A nanobody against a TonB C-terminal domain

The target is a TonB C-terminal domain-containing protein from a Rikenellaceae bacterium.

Target sequence: MYVYQRYPREAVRDGIQGRVLVDFVIDTKGKVSEVKVSKGVDELLDAEAVRVISSSPDWKPAMMGGKKVKCAMSVYVDFKLEKRK

Starting nanobody binder, numbered sequentially along its chain: QVQLQESGGGTVQPGGSLKLSCSAAPENLSSFNNVGWFRQAPGQEREFVAGINWRLGLLYYADSVKGRFTISRDNAMNAVYLQMNSVKAEDTAVYYCAAARGLDFILYEEDVDYWGQGTQVTVSS

In silico complex, binder last:
């Protein structure tokens, strides 16, 4: 399954950029849950960042002592407008 | 056959800064879904440092470097950078550029398709 970032049109129009920090949990089966923005930029970018992370396919579960364990994670979702024309 | 080339390694004082670069040939780095950095200190296992997912614009870091290191990319120059700030003795290691074609959201060491030769970073007081 192929996921890609969709830059909100209103954010493009208004020149809104930044890095949204998203926290989430990966369970022992690799499923994403508990997705939330811990450092936001803008309502529109934050919503898209959550969509991207929530739409992820199964992750590889974290390992501790040879056992699969639940793991908290954070990533930045970077929204950058290119100045090329 | 893709070749990854690191540069920018060297000696830096604690609290100082250093910038590493990685480029690829004959393919652009953008042909890989994930590109990032691992490091290995003597007698230690290689560990993840930071990565970029090109397609999704994800930037992600090991906890030990978060807030101090910044990964970035230059689309015009086919390069990925690791800006190392506030360096500590614990950052002394060989730093490896790594690239993977797989569609995972982050870079897993076992999925790396190409490794660079490594560049030494030494933090000395």
């Amino acid at each position: 399954m192929y996921v890609y970032q969709r830059y909100p049109r209103e954010a493009v129009r208004d020149g809104i950029q930044g890095r949204v920090l998203v926290d989430f949990v990966i369970d022992t089966k690799g499923k994403v849950s508990e997705v939330k923005v811990s450092k936001g930029v803008d309502e529109l970018l934050d919503a898209e960042a959550v969509r991207v992370i929530s739409s992820s396919p199964d992750w590889k579960p974290a390992m501790m002592g040879g056992k699969k364990v639940k793991c908290a994670m954070s990533v930045y979702v970077d929204f950058k407008l290119e100045k090329r024309k | 056959q893709v070749q990854l080339q690191e540069s920018g390694g060297g000696t830096v004082q604690p609290g100082g800064s250093l910038k590493l670069s990685c480029s690829a040939a004959p393919e652009n780095l953008s042909s890989f879904n994930n590109v990032g950095w691992f490091r290995q200190a003597p007698g230690q296992e290689r560990e993840f440092v930071a990565g970029i997912n090109w397609r999704l614009g994800l930037l992600y870091y090991a906890d030990s470097v978060k807030g101090r290191f910044t990964i970035s990319r230059d689309n015009a120059m086919n390069a990925v950078y690791l800006q190392m700030n506030s360096v500590k003795a614990e950052d002394t290691a060989v730093y490896y550029c790594a690239a993977a074609r797989g569609l995972d959201f982050i870079l897993y060491e076992e999925d790396v398709d190409y490794w660079g030769q490594g560049t030494q970073v030494t933090v000395s007081s």

All structures, and the effects of each sequence change, are inferred from computer predictions rather than measured.

The first trial puts proline in place of Phe105 and methionine in place of Ile106, both in the binder's CDR3 loop. The change seems to help predicted binding. Phenylalanine lay against target Val3, Val52, Ser56, Pro57 and Trp59, whereas proline keeps only Trp59. Methionine retains isoleucine's contact with Trp59 and reaches target Met73, while binder Arg55 gains a backbone hydrogen bond to target Gln5. A stiffer loop and longer reach may both contribute. This design becomes the incumbent, the best so far and the basis for further swaps.

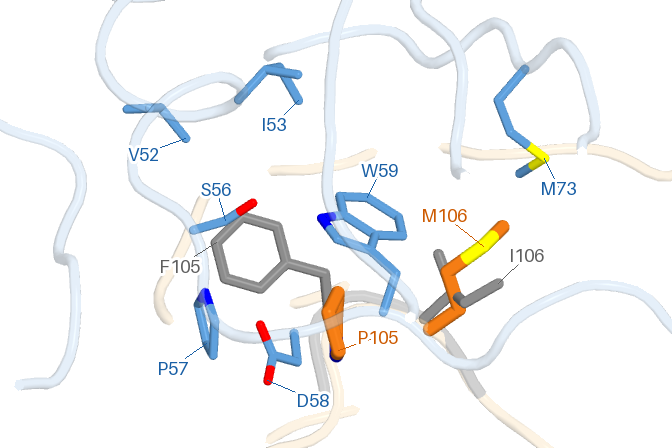
Proline for Phe105 and methionine for Ile106 near target Trp59 and Met73, with old side chains gray, new ones orange and target residues blue. Dashes in these pictures mark polar contacts in a single prediction; some don't hold up in repeat predictions, and the text doesn't count them.

Next come valine in place of Met106 and tyrosine in place of Glu110. The computed result is weaker binding. The shorter valine touches target Trp59 but misses Met73. Uncharged tyrosine cannot replace glutamate's salt bridge to target Lys60, and binder Asp111 loses its own, although Asp104 gains one. Either swap could be responsible.

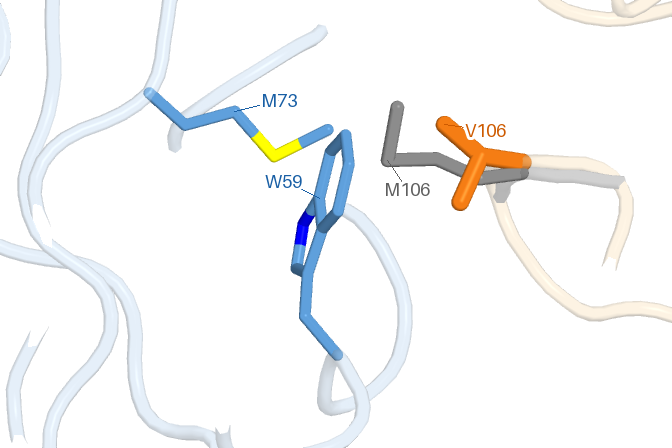
Valine for Met106, with target Trp59 and Met73.

For this binder, proline in place of Asp104 is predicted to hinder binding severely. Aspartate only grazed target Lys60. Proline settles against target Trp59, but binder Met106 loses both Trp59 and Met73, suggesting that consecutive prolines bend the loop unfavorably.

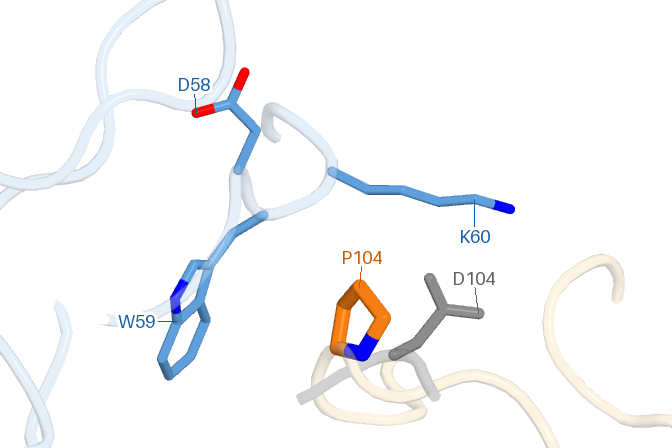
Proline for Asp104, with target Asp58, Trp59 and Lys60.

In CDR2, with lysine in place of Arg55 and methionine in place of Leu59, modelled binding deteriorates. Both backbone hydrogen bonds survive, to target Gln5 and Tyr76 respectively. However, lysine lacks arginine's contact with target Tyr4, and methionine keeps target Asp78 but lets go of Arg19. Arginine's flat tip and leucine's branch may fit these surfaces better.

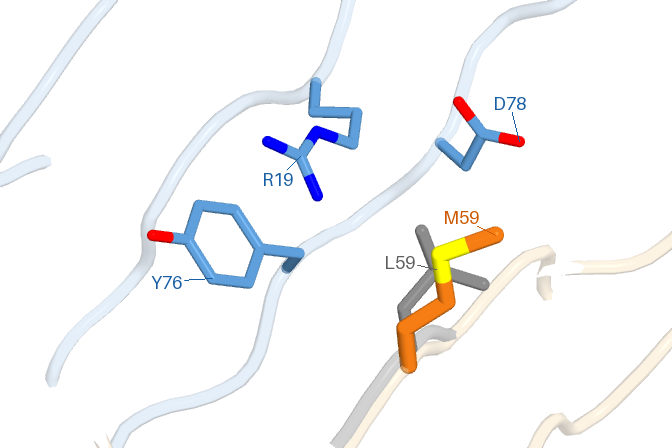
Methionine for Leu59, with target Arg19, Tyr76 and Asp78.

Tyrosine in place of Leu58 seems to hurt predicted binding badly. Leucine rests on target Ile53 and Val77, and tyrosine adds Trp59 and Val75 to these. Touching more need not mean fitting better: the ring may crowd this hydrophobic patch or bury its hydroxyl without a partner.

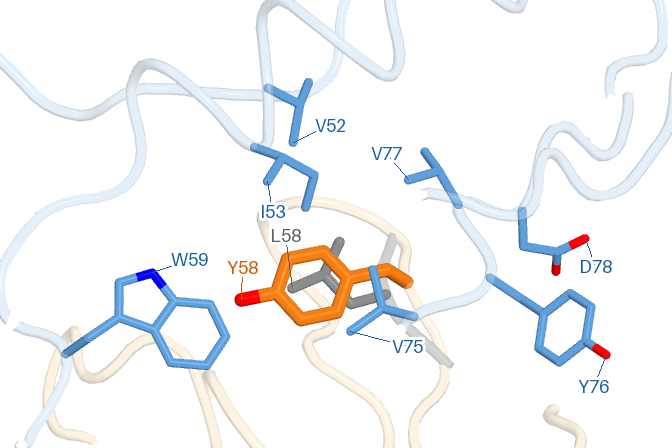
Tyrosine for Leu58, with target Ile53, Trp59, Val75 and Val77.

Computed binding is much weaker with asparagine in place of Leu56. The backbone hydrogen bond to target Gln5 and the contact with Val52 persist, but the contact with Val3 goes. A polar amide is probably a poor substitute for leucine against the valines.

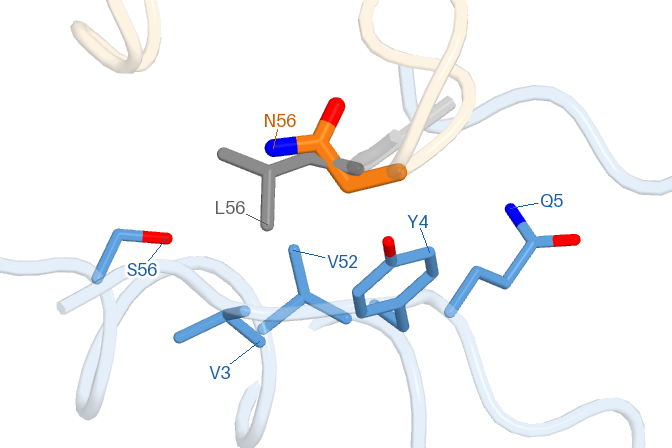
Asparagine for Leu56, with target Val3, Gln5 and Val52.

Aspartate in place of Gly57 is expected to hinder binding greatly. Glycine makes a backbone hydrogen bond with target Asp78, whereas the variant has no reliably predicted pose. Repulsion between the aspartates is possible, but the site may simply need glycine's small size or backbone freedom.

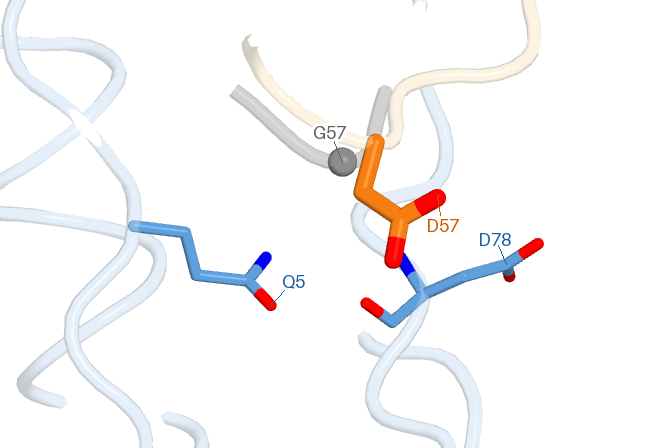
Aspartate for Gly57, with target Gln5 and Asp78.

With tyrosine in place of Asp104, predicted binding deteriorates sharply. No dependable pose emerges, and aspartate's faint contact with target Lys60 does little to explain why. The loop may not accommodate a large ring here.

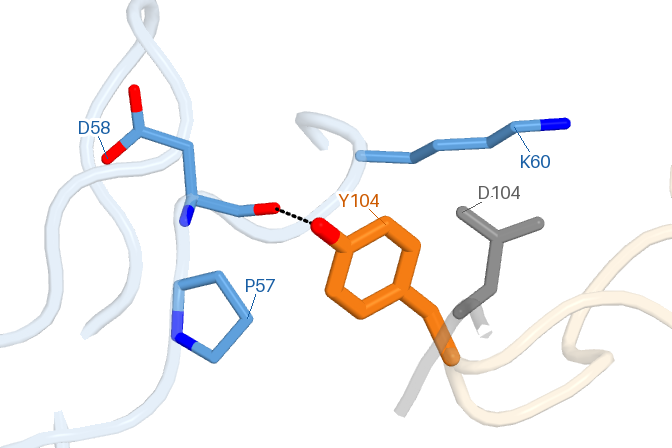
Tyrosine for Asp104, with target Pro57, Asp58 and Lys60.

Tyrosine in place of Gly57, together with asparagine in place of Leu58, seems to do great harm to modelled binding. The binder cannot be placed with confidence. One swap adds bulk at the backbone bond to target Asp78, and the other brings a polar group to target Ile53 and Val77; either might suffice.

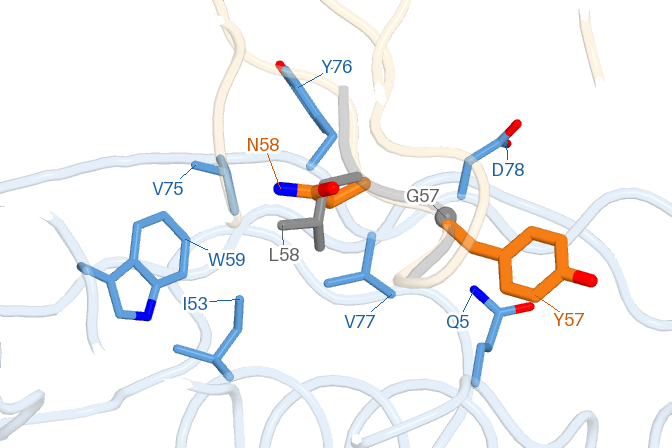
Tyrosine for Gly57 and asparagine for Leu58, laid onto the earlier design's pose, with target Ile53, Val77 and Asp78.

For histidine in place of Leu56 and phenylalanine in place of Leu103, the computation gives far weaker binding. The pose is again uncertain. Leu56 lay on target Val3 and Val52, and Leu103 on target Tyr2. Rigid rings may fit these places poorly, though their effects cannot be separated.

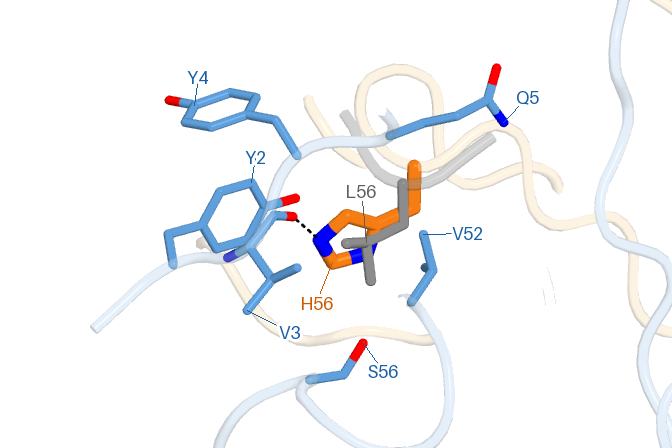
Histidine for Leu56, with target Val3, Gln5 and Val52.

Leucine in place of Gly57 is predicted to hinder binding strongly. It keeps the backbone bond to target Asp78 and touches Gln5, but binder Arg55 loses its bond to Gln5, and binder Tyr60 leaves target Val75. Even an uncharged side chain apparently unsettles the neighbors, so charge alone cannot explain this position's sensitivity.

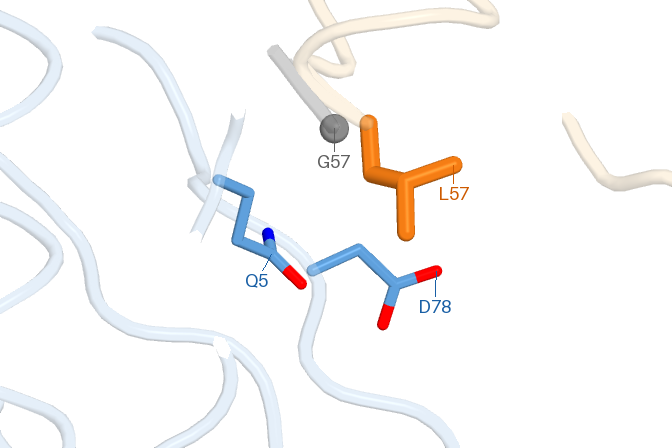
Leucine for Gly57, with target Gln5 and Asp78.

With tyrosine in place of Leu59 and threonine in place of Pro105, modelled binding falls steeply. Tyrosine preserves the contacts with target Arg19, Tyr76 and Asp78, and threonine still meets Trp59. Binder Arg55 loses its backbone bond to target Gln5, but the local contacts leave so large a decline unexplained.

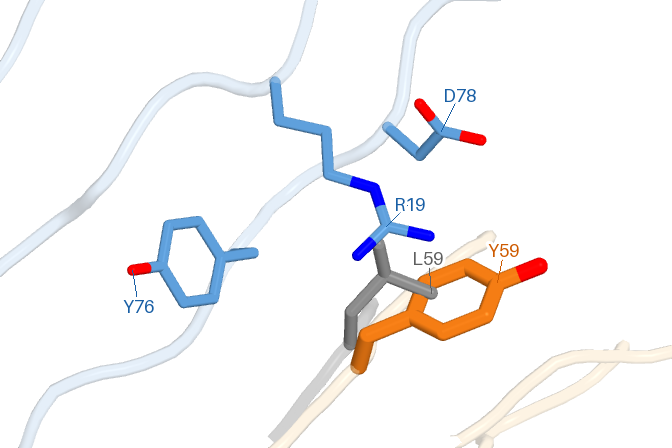
Tyrosine for Leu59, with target Arg19, Tyr76 and Asp78.

Isoleucine in place of Arg55, paired with glutamine in place of Tyr108, seems very damaging to predicted binding. No trustworthy pose remains. Arginine lay against target Tyr4, while tyrosine rested on target Lys60 and hydrogen-bonded to its backbone. Both replacements are shorter and may fail to span those gaps.

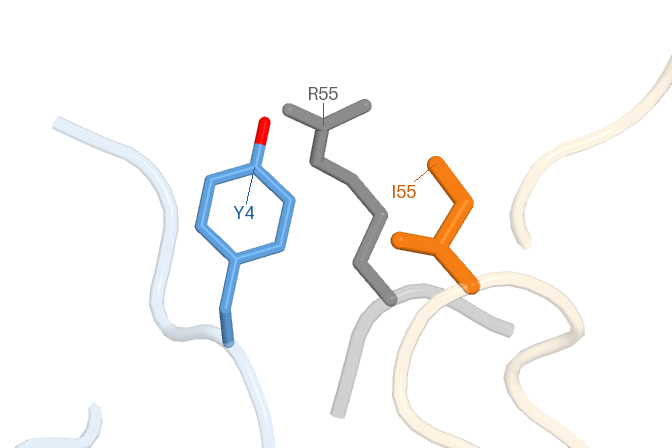
Isoleucine for Arg55, with target Tyr4.

Tyrosine in place of Pro105 and phenylalanine in place of Met106 give much weaker computed binding. Tyrosine still meets target Trp59, but phenylalanine holds neither Trp59 nor Met73. Binder Tyr108 and Glu110 also lose their hydrogen bond and salt bridge to target Lys60, though Asp104 gains a bridge. The adjacent rings may push CDR3 out of position.

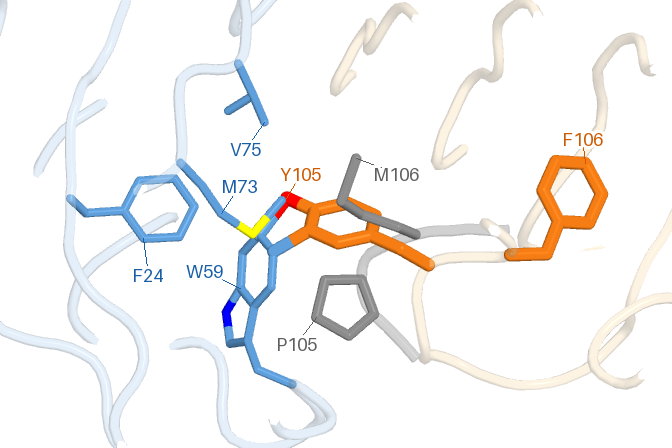
Tyrosine for Pro105 and phenylalanine for Met106, with the old binder laid onto the new pose near target Trp59 and Met73.

Glycine in place of Leu103 is predicted to help binding. Leucine's contact with target Tyr2 nearly vanishes, and binder Asp104 forms a salt bridge with target Lys60. That bridge also appeared in poorer variants, so added loop freedom may matter more. This design becomes the incumbent.

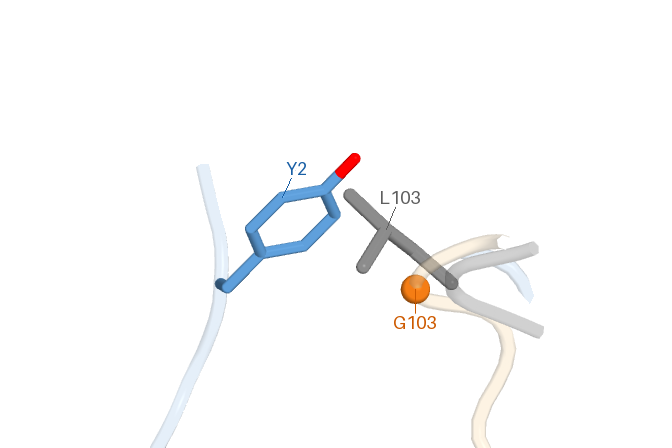
Glycine for Leu103, with target Tyr2.

On this background, with proline in place of Asp104, predicted binding deteriorates greatly. Aspartate bridged to target Lys60 while lying near the like-charged Asp58; proline merely brushes Asp58. As before, binder Met106 comes away from target Trp59 and Met73, again suggesting a distorted loop.

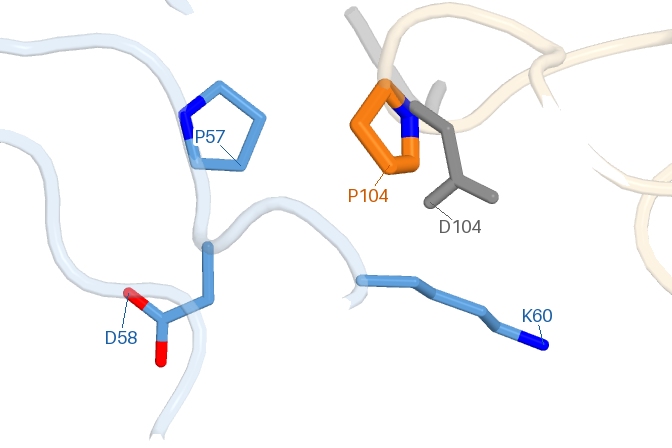
Proline for Asp104, with target Pro57, Asp58 and Lys60.

Isoleucine in place of Leu29, in CDR1, together with serine in place of Asp104, seems to help modelled binding. Neither residue at binder position 29 makes lasting target contact. Serine gives up the salt bridge to target Lys60 but removes the negative charge beside Asp58, and binder Pro105 gains contact with target Pro57. Relief of repulsion is plausible, although an indirect effect of isoleucine cannot be excluded. Both swaps pass into the incumbent.

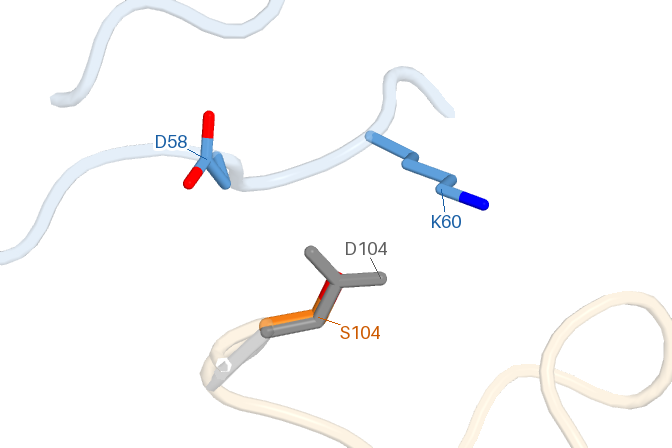
Serine for Asp104, with target Asp58 and Lys60.

Alanine in place of Gly57 and serine in place of Pro105 yield far weaker computed binding. Alanine keeps the backbone bond to target Asp78 and presses against that residue. Serine hydrogen-bonds to the backbone of target Pro57 and retains Trp59, but lacks proline's packing against Pro57 and Asp58. The pose shifts, and binder Leu56 leaves target Tyr4. Crowding at one site or loosening at the other could be the cause.

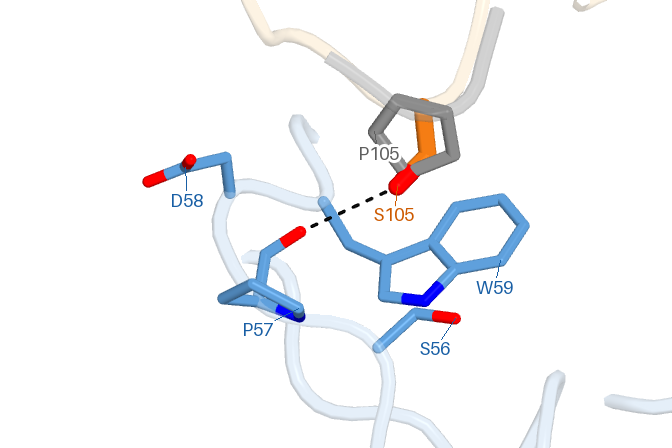
Serine for Pro105, with target Pro57, Asp58 and Trp59.

The best design overall carries Ile29, Gly103, Ser104, Pro105 and Met106. It is predicted to bind far better than the starting nanobody, with a confidently modelled interface.

Final sequence: QVQLQESGGGTVQPGGSLKLSCSAAPENISSFNNVGWFRQAPGQEREFVAGINWRLGLLYYADSVKGRFTISRDNAMNAVYLQMNSVKAEDTAVYYCAAARGGSPMLYEEDVDYWGQGTQVTVSS

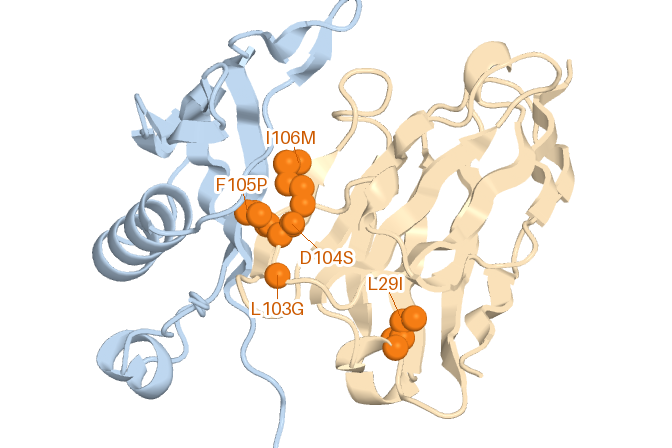
The final complex, with the target pale blue, the binder pale orange and side chains that differ from the start shown as orange spheres.

The predictions favor a CDR2 that hydrogen-bonds through its backbone to target Gln5, Tyr76 and Asp78. That arrangement prefers glycine at binder position 57, flanked by leucines: Leu56 against target Val3 and Val52, Leu58 against Ile53 and Val77, and Leu59 against Arg19 and Asp78. Binder Arg55 covers target Tyr4, while binder Tyr60 and Tyr61, which go untested, lie on target Val75 and Tyr76.

In CDR3, the predictions favor small residues at 103 and 104, proline at 105 against target Trp59, and a long, flexible hydrophobic residue at 106 that reaches target Met73. Target Lys60 is met by the binder's aromatic Tyr108 and acidic Glu110 and Asp111, although several of these preferences rest on paired swaps. The predictions disfavor a side chain at binder position 57, polar or aromatic replacements at 56 and 58, and proline or a large ring at 104, however many new contacts they offer.